The target is regulatory protein RecX from Acinetobacter.

Target sequence: MPKDLDPKDVIMNNELTDELFVKYDLQTIDTDVLINKYHKCSKKMQKIIFSIFVERGFDKKEIEELLASKG

Starting antibody Fv, with VH and VL each numbered sequentially: VH: EVQLVQSGAEVKKPGASVKVSCKASGYLIGYLKMHWVRQAPGQGLEWIGYILPAISRTTYRRKFQGRVTMTADTSTSTVYMELSSLRSEDTAVYYCARGADNTKGGRGFEYWGQGTLVTVSS VL: DVQVTQSPSSLSASVGDRVTITCRSSQSALSSNGRNYLSWYLHKPGKAPQLLIYEASNRASGVPDRFSGSGSGTDFTLTISSLQPEDFATYYCQQYSSSSSTFGQGTKVEIK

Predicted complex (target, then binder):
Amino acid sequence: MPKDLDPKDVIMNNELTDELFVKYDLQTIDTDVLINKYHKCSKKMQKIIFSIFVERGFDKKEIEELLASKG
Amino acid sequence: EVQLVQSGAEVKKPGASVKVSCKASGYLIGYLKMHWVRQAPGQGLEWIGYILPAISRTTYRRKFQGRVTMTADTSTSTVYMELSSLRSEDTAVYYCARGADNTKGGRGFEYWGQGTLVTVSS
Amino acid sequence: DVQVTQSPSSLSASVGDRVTITCRSSQSALSSNGRNYLSWYLHKPGKAPQLLIYEASNRASGVPDRFSGSGSGTDFTLTISSLQPEDFATYYCQQYSSSSSTFGQGTKVEIK
Repeated sequence: MPKDLDPKDVIMNNELTDELFVKYDLQTIDTDVLINKYHKCSKKMQKIIFSIFVERGFDKKEIEELLASKG
Repeated sequence: EVQLVQSGAEVKKPGASVKVSCKASGYLIGYLKMHWVRQAPGQGLEWIGYILPAISRTTYRRKFQGRVTMTADTSTSTVYMELSSLRSEDTAVYYCARGADNTKGGRGFEYWGQGTLVTVSS
Repeated sequence: DVQVTQSPSSLSASVGDRVTITCRSSQSALSSNGRNYLSWYLHKPGKAPQLLIYEASNRASGVPDRFSGSGSGTDFTLTISSLQPEDFATYYCQQYSSSSSTFGQGTKVEIK
């Protein structure tokens, strides 16, 4: 018999789906625009933006320096 | 449209320096890496390094460390590569190259300058 | 140092032939994110290199579908399913990361 879904599992699935959907939309946005918006975003959004920079070929040190810039 | 326009050919003597420019249009240069690649006569493509202009971050292939300097002027949208202590084996066509707008990691070099011939002869 | 070796160094083929070029890297191009950072370029004398394939298997914009890439890790292949007159060129594979890049030595494709 299939078990009922654990409410925690359902919440995790919804959060992952939401993050992938948001990430898909953000991936079309230029790096300079993302940098300018980063500090105005929630911590959750900041994690997504950081992962996009990694995918764009920046290393962690470069990302940290870019986010500290006035650019 | 992205365009990379490089400075003209140069003839240099051994021991001199050369500074090649790459003027970018169609995008803001600060937040995208600009790479330099060369090809000596009868040889393959050789990666030299890159600059990330917004933070002046540079990385050079070990063989060029100490002889190459890359700089950028964001106000003129121009990146420069300077190679010092030139030798005859530095004779090559030098290219600037960049990935696509919003480079999504792993895209390789989609945009190239037209190349700059640097000839080093005594 | 990453070493990238192409095979063959040169070949002669006729229009319509299937051409296969291999690329072997001394270090894996497969990143922890599951992507292979390996590209292929076409280069003709007097012109800038042209990107053909990125991430091992994706065609760049405007590249005809007769070009395909395959492979993962250390071994990669570029295939031209039916060689055309404009395909005479030297082909390069490139392994790259956030901090470095290495090109193969090139494969010259000549028409017979």

All structures and binding effects described here are computed rather than measured, and may be mistaken.

## Trial 1: VH Lys33→Gln

In the prediction, VH Lys33→Gln appears highly detrimental to binding relative to the starting design, which serves as the baseline. The lysine, in CDR-H1, forms a salt bridge with target Glu62 and a hydrogen bond to the backbone of target Gly57. The variant has no reliable bound structure, but a neutral, shorter glutamine cannot supply the salt bridge, which probably contributes to the loss. The edit is dropped.

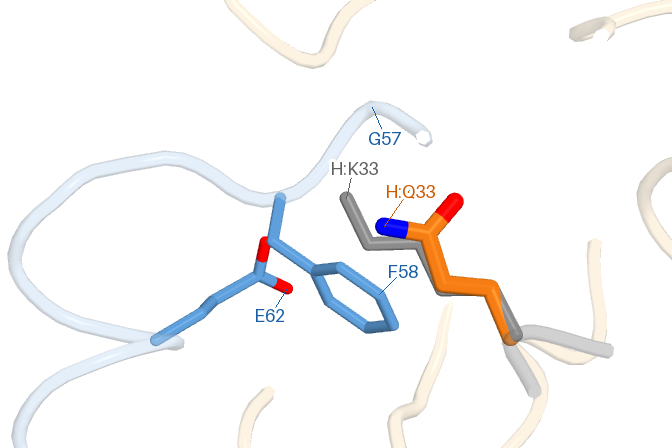
VH Lys33→Gln, with the old side chain in gray, the new one in orange, and target Gly57, Phe58 and Glu62 in blue. The close-ups each come from a single predicted structure, whose polar contacts are dashed; only those that persist from model to model count as bonds in the text.

## Trial 2: VH Arg57→Asn

The predicted effect of VH Arg57→Asn on binding is unfavorable. This CDR-H2 arginine pairs with target Asp59 and Glu65 and rests against Glu62. The variant cannot be placed with confidence, though asparagine presumably lacks the charge and reach to engage this acidic patch. The baseline stands.

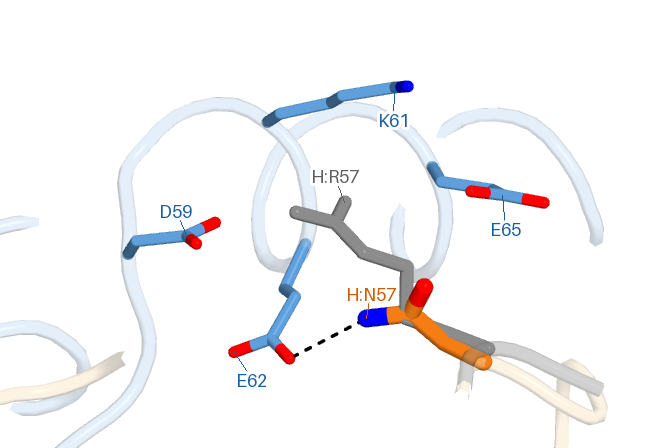
VH Arg57→Asn beside target Asp59, Lys61, Glu62 and Glu65.

## Trial 3: VH Arg57→Tyr/Thr103→Glu

As a variant of the baseline, VH Arg57→Tyr/Thr103→Glu is predicted to be a much weaker binder. Tyrosine cannot keep the arginine's salt bridges, while glutamate replaces a CDR-H3 threonine that only grazes target Arg56. Both edits make the binder more negative near an acidic surface, a plausible liability. The binding geometry is uncertain, however, and their effects cannot be separated. Neither is kept.

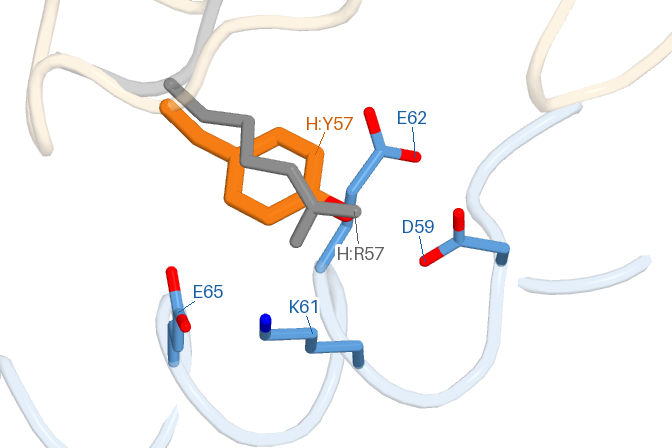
VH Arg57→Tyr beside target Asp59, Lys61, Glu62 and Glu65.

## Trial 4: VH Tyr50→Phe/Arg57→Asn

The expectation is that VH Tyr50→Phe/Arg57→Asn weakens binding. Phenylalanine lacks the hydroxyl through which VH Tyr50 hydrogen-bonds to target Glu62, and no dependable complex emerges. Because VH Arg57→Asn alone produces a comparable setback, this trial says little about the hydroxyl's value. Both edits are discarded.

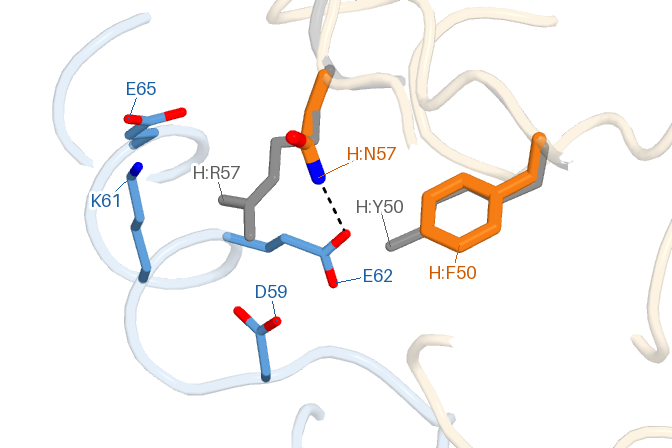
VH Tyr50→Phe/Arg57→Asn with target Asp59, Lys61, Glu62 and Glu65.

## Trial 5: VL Tyr37→Lys

VL Tyr37→Lys appears inconsequential for predicted binding. Neither residue at this CDR-L1 position holds a lasting contact with the target. Elsewhere, VH Arg57 gains a salt bridge with target Glu62 and VL Ser98 meets target Phe58, but these bring no evident advantage. The baseline retains tyrosine.

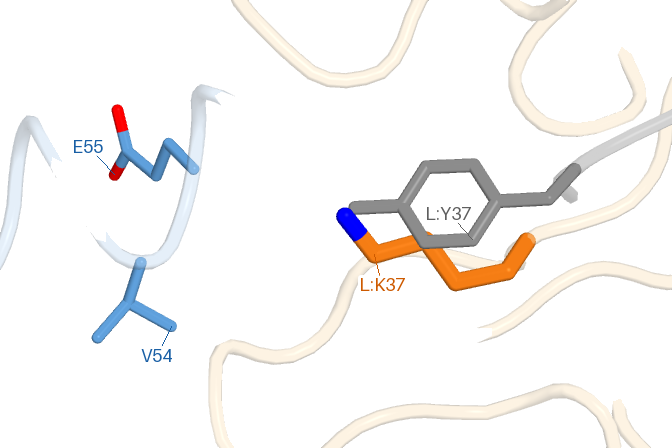
VL Tyr37→Lys with target Val54 and Glu55.

## Trial 6: VH Lys33→Tyr

The computed effect of VH Lys33→Tyr on binding is strongly unfavorable. A bulky, neutral ring replaces the amine that links target Glu62 and the Gly57 backbone, and the variant has no trustworthy pose. Since glutamine and tyrosine both fare badly despite being able to donate hydrogen bonds, the positive charge is likely to matter. Lysine stays.

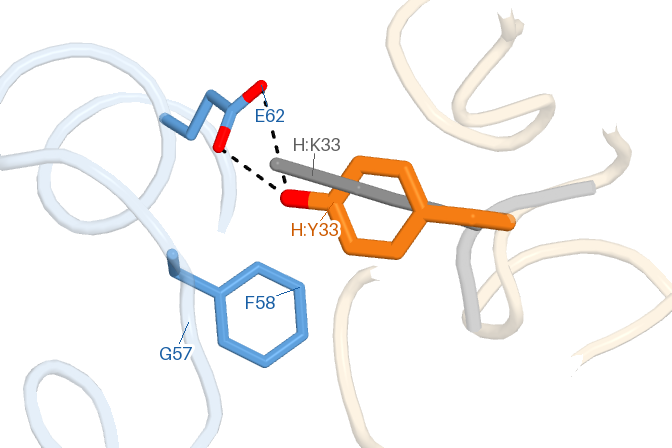
VH Lys33→Tyr beside target Gly57, Phe58 and Glu62.

## Trial 7: VH Arg57→Asn/Asn102→His

Compared with the baseline, VH Arg57→Asn/Asn102→His is modelled as a weaker binder. VH Asn102, in CDR-H3, hydrogen-bonds to the side chain and backbone of target Asp30 and lies against target Arg56. Where the histidine would sit is unresolved. Removing the arginine could account for the result by itself, so histidine cannot be judged separately. The pair is set aside.

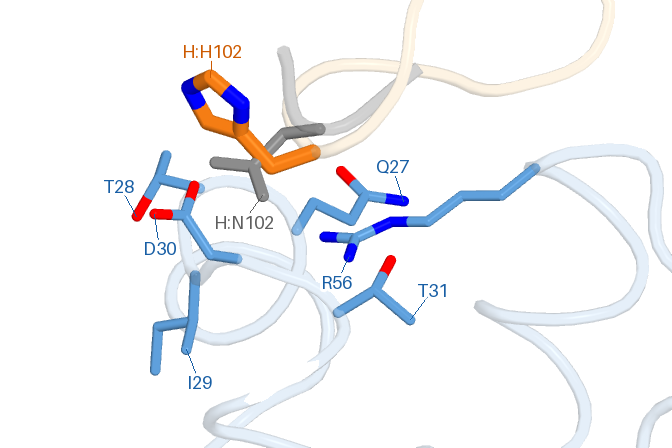
VH Asn102→His near target Gln27, Thr28, Asp30, Thr31 and Arg56.

## Trial 8: VH Asn102→Glu

The prediction is that VH Asn102→Glu strengthens binding. The asparagine's contacts with target Asp30 and Arg56 give way to a hydrogen bond with target Thr31, while VL Arg35 loses its salt bridge to target Glu55. A carboxylate is a good hydrogen-bond acceptor, and the longer side chain may help it reach the threonine. With so much surrendered, though, the contacts do not fully explain the gain. The edit enters the baseline.

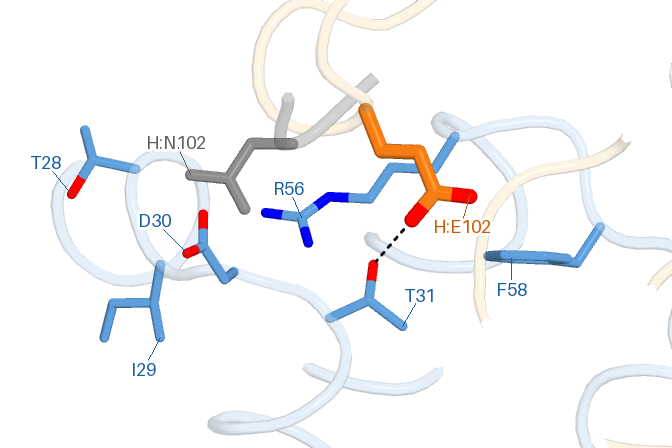
VH Asn102→Glu near target Thr28, Asp30, Thr31, Arg56 and Phe58.

## Trial 9: VH Lys104→Arg

VH Lys104→Arg appears to make little difference to computed binding. The exchange preserves a positive charge in CDR-H3, and neither side chain engages the target consistently, which fits a neutral result. It is not carried forward.

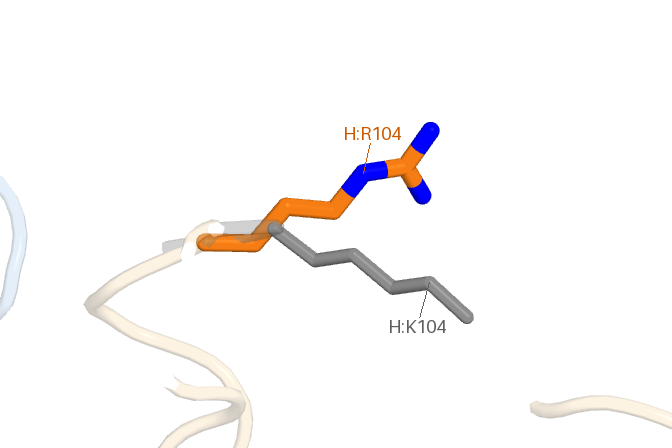
VH Lys104→Arg, with no target residue near enough to be drawn.

## Trial 10: VH Lys33→Tyr

On the baseline that now carries VH Glu102, the predicted effect of VH Lys33→Tyr is again strongly unfavorable. The lysine still bonds to target Glu62 and the Gly57 backbone, and its replacement again leaves the binding mode undefined. The altered CDR-H3 evidently does not compensate, and the baseline is unchanged.

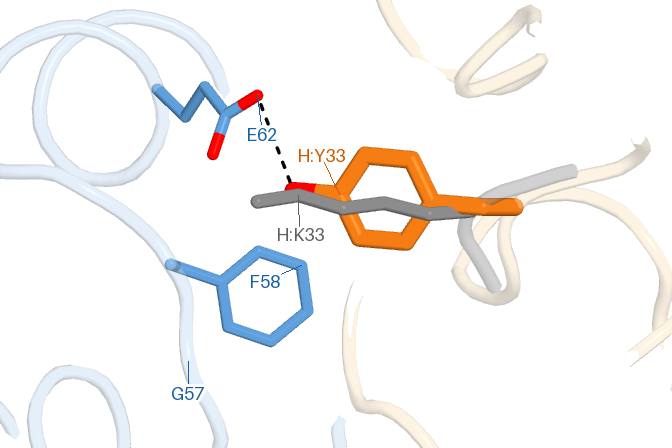
VH Lys33→Tyr with target Gly57, Phe58 and Glu62.

## Trial 11: VH Leu52→Asn

As a variant of the baseline, VH Leu52→Asn is expected to bind far more weakly. The CDR-H2 leucine nestles against target Phe58, Glu62 and Leu66. No convincing complex is obtained with asparagine. A likely reason is that a polar amide is costly to strip of water and a poor partner for phenylalanine and leucine side chains. The edit is rejected.

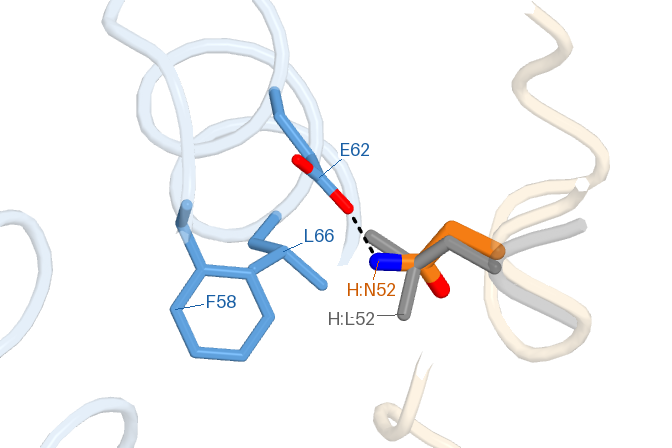
VH Leu52→Asn beside target Phe58, Glu62 and Leu66.

## Trial 12: VH Leu28→Ser/Gly30→Leu

The expectation is that VH Leu28→Ser/Gly30→Leu strengthens binding. Neither CDR-H1 position touches the target persistently, before or after, and VH Arg57 loses its salt bridge with target Glu65, so the contacts offer no explanation. Replacing a flexible glycine might steady the loop that carries VH Tyr31 and Lys33, but this is conjecture, and neither edit can be credited alone. Both join the baseline.

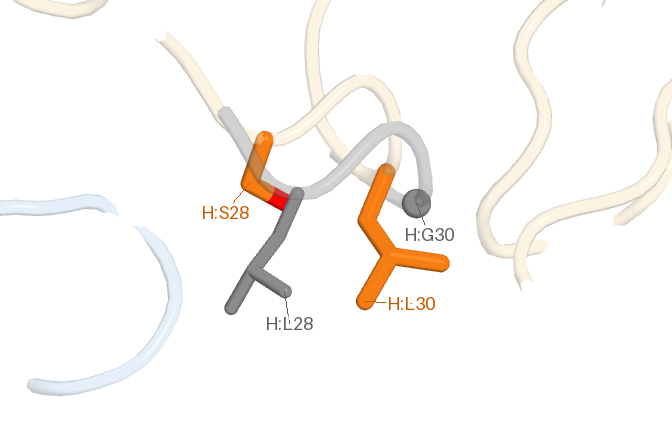
VH Leu28→Ser/Gly30→Leu, with no target residue close enough to be shown.

## Trial 13: VH Lys104→Ser/Gly105→Ser

VH Lys104→Ser/Gly105→Ser appears inconsequential for modelled binding. In the baseline, the lysine has no stable partner on the target and the glycine merely brushes target Glu55 and Arg56. Neither serine establishes a lasting contact, so little seems to be lost or gained. The edits are not retained.

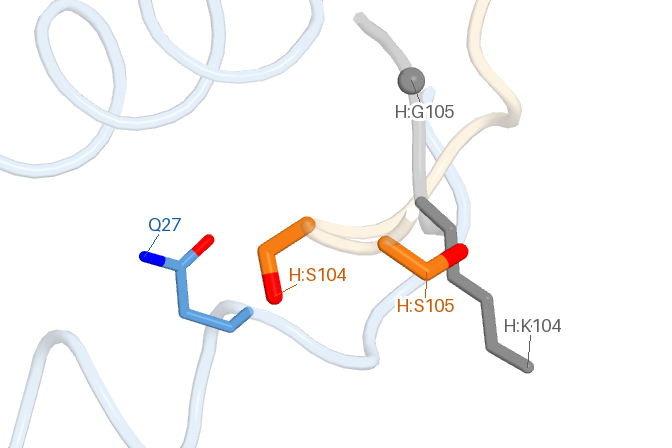
VH Lys104→Ser/Gly105→Ser with target Gln27, the old binder superimposed on the new pose.

## Trial 14: VH Gly105→Ala

The computed effect of VH Gly105→Ala on binding is essentially null. Alanine settles against target Arg56, which the glycine only skims. The surface buried by a methyl group may simply be too small to matter, and the baseline keeps glycine.

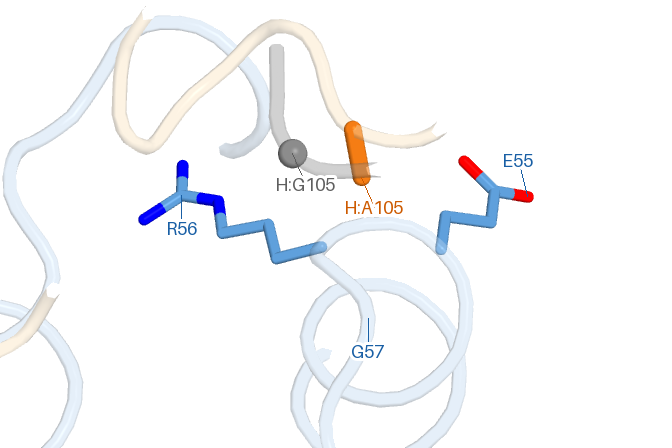
VH Gly105→Ala beside target Glu55, Arg56 and Gly57.

## Trial 15: VH Gly106→Leu

Relative to the baseline, VH Gly106→Leu is predicted to be a stronger binder. The CDR-H3 glycine makes no sustained contact, whereas leucine lies against target Gly57, which VL Ser98 now also touches. Having no side chain, the target glycine leaves its backbone accessible, and a large nonpolar group plausibly improves the fit by covering it. The edit is kept.

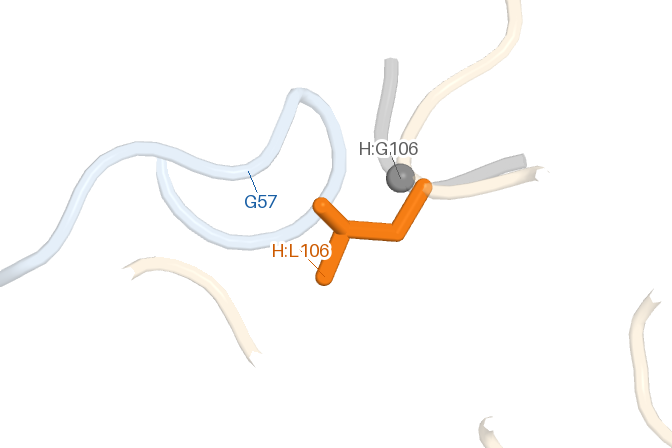
VH Gly106→Leu beside target Gly57.

## The resulting design

The best design overall carries VH Leu28→Ser/Gly30→Leu/Asn102→Glu/Gly106→Leu, with VL unchanged. Its predicted binding is far better than that of the start, and its interface is modelled with moderate confidence.

Final sequence: VH: EVQLVQSGAEVKKPGASVKVSCKASGYSILYLKMHWVRQAPGQGLEWIGYILPAISRTTYRRKFQGRVTMTADTSTSTVYMELSSLRSEDTAVYYCARGADETKGLRGFEYWGQGTLVTVSS VL: DVQVTQSPSSLSASVGDRVTITCRSSQSALSSNGRNYLSWYLHKPGKAPQLLIYEASNRASGVPDRFSGSGSGTDFTLTISSLQPEDFATYYCQQYSSSSSTFGQGTKVEIK

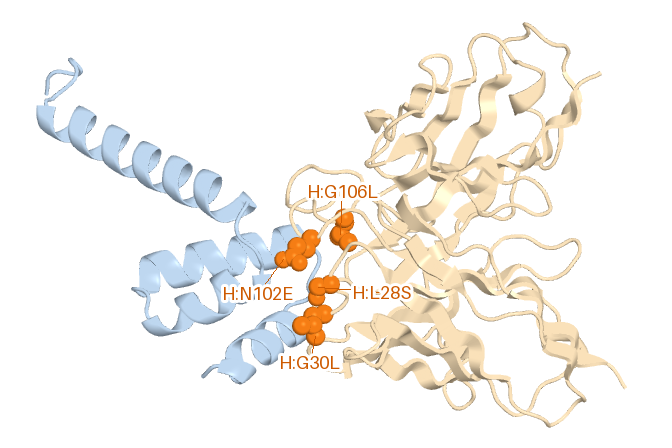
The whole final complex, with the target in pale blue, the binder in pale orange, and side chains that differ from the start as orange spheres.

The predictions favor positive side chains facing the acidic patch around target Asp59 and Glu62. VH Lys33 ties Glu62 to the target's Gly57 backbone, and VH Arg57 pairs with Asp59; every variant lacking either residue fares worse. VH Tyr50 also hydrogen-bonds to target Glu62, although its contribution is not isolated.

Beside these charges, the predictions favor nonpolar packing, with VH Leu52 against target Phe58 and VH Leu106 over target Gly57. VH Tyr31 covers target Thr31, Asp32, Ile35 and Leu66, VH Ile55 meets target Glu62, Glu65 and Leu66, and VL Ser98 touches target Gly57 and Asp59, but these positions are untested. At VH 102, glutamate is preferred to asparagine and bonds to the side chain and backbone of target Thr31, despite the like charge of nearby target Asp30.

The edits tried at VL 37, VH 104 and VH 105 change little, while the paired edit at VH 28 and 30 helps without steady contact. On these predictions, the changes to avoid are removing the positive charge at VH 33 or 57 and putting a small polar residue in place of VH Leu52.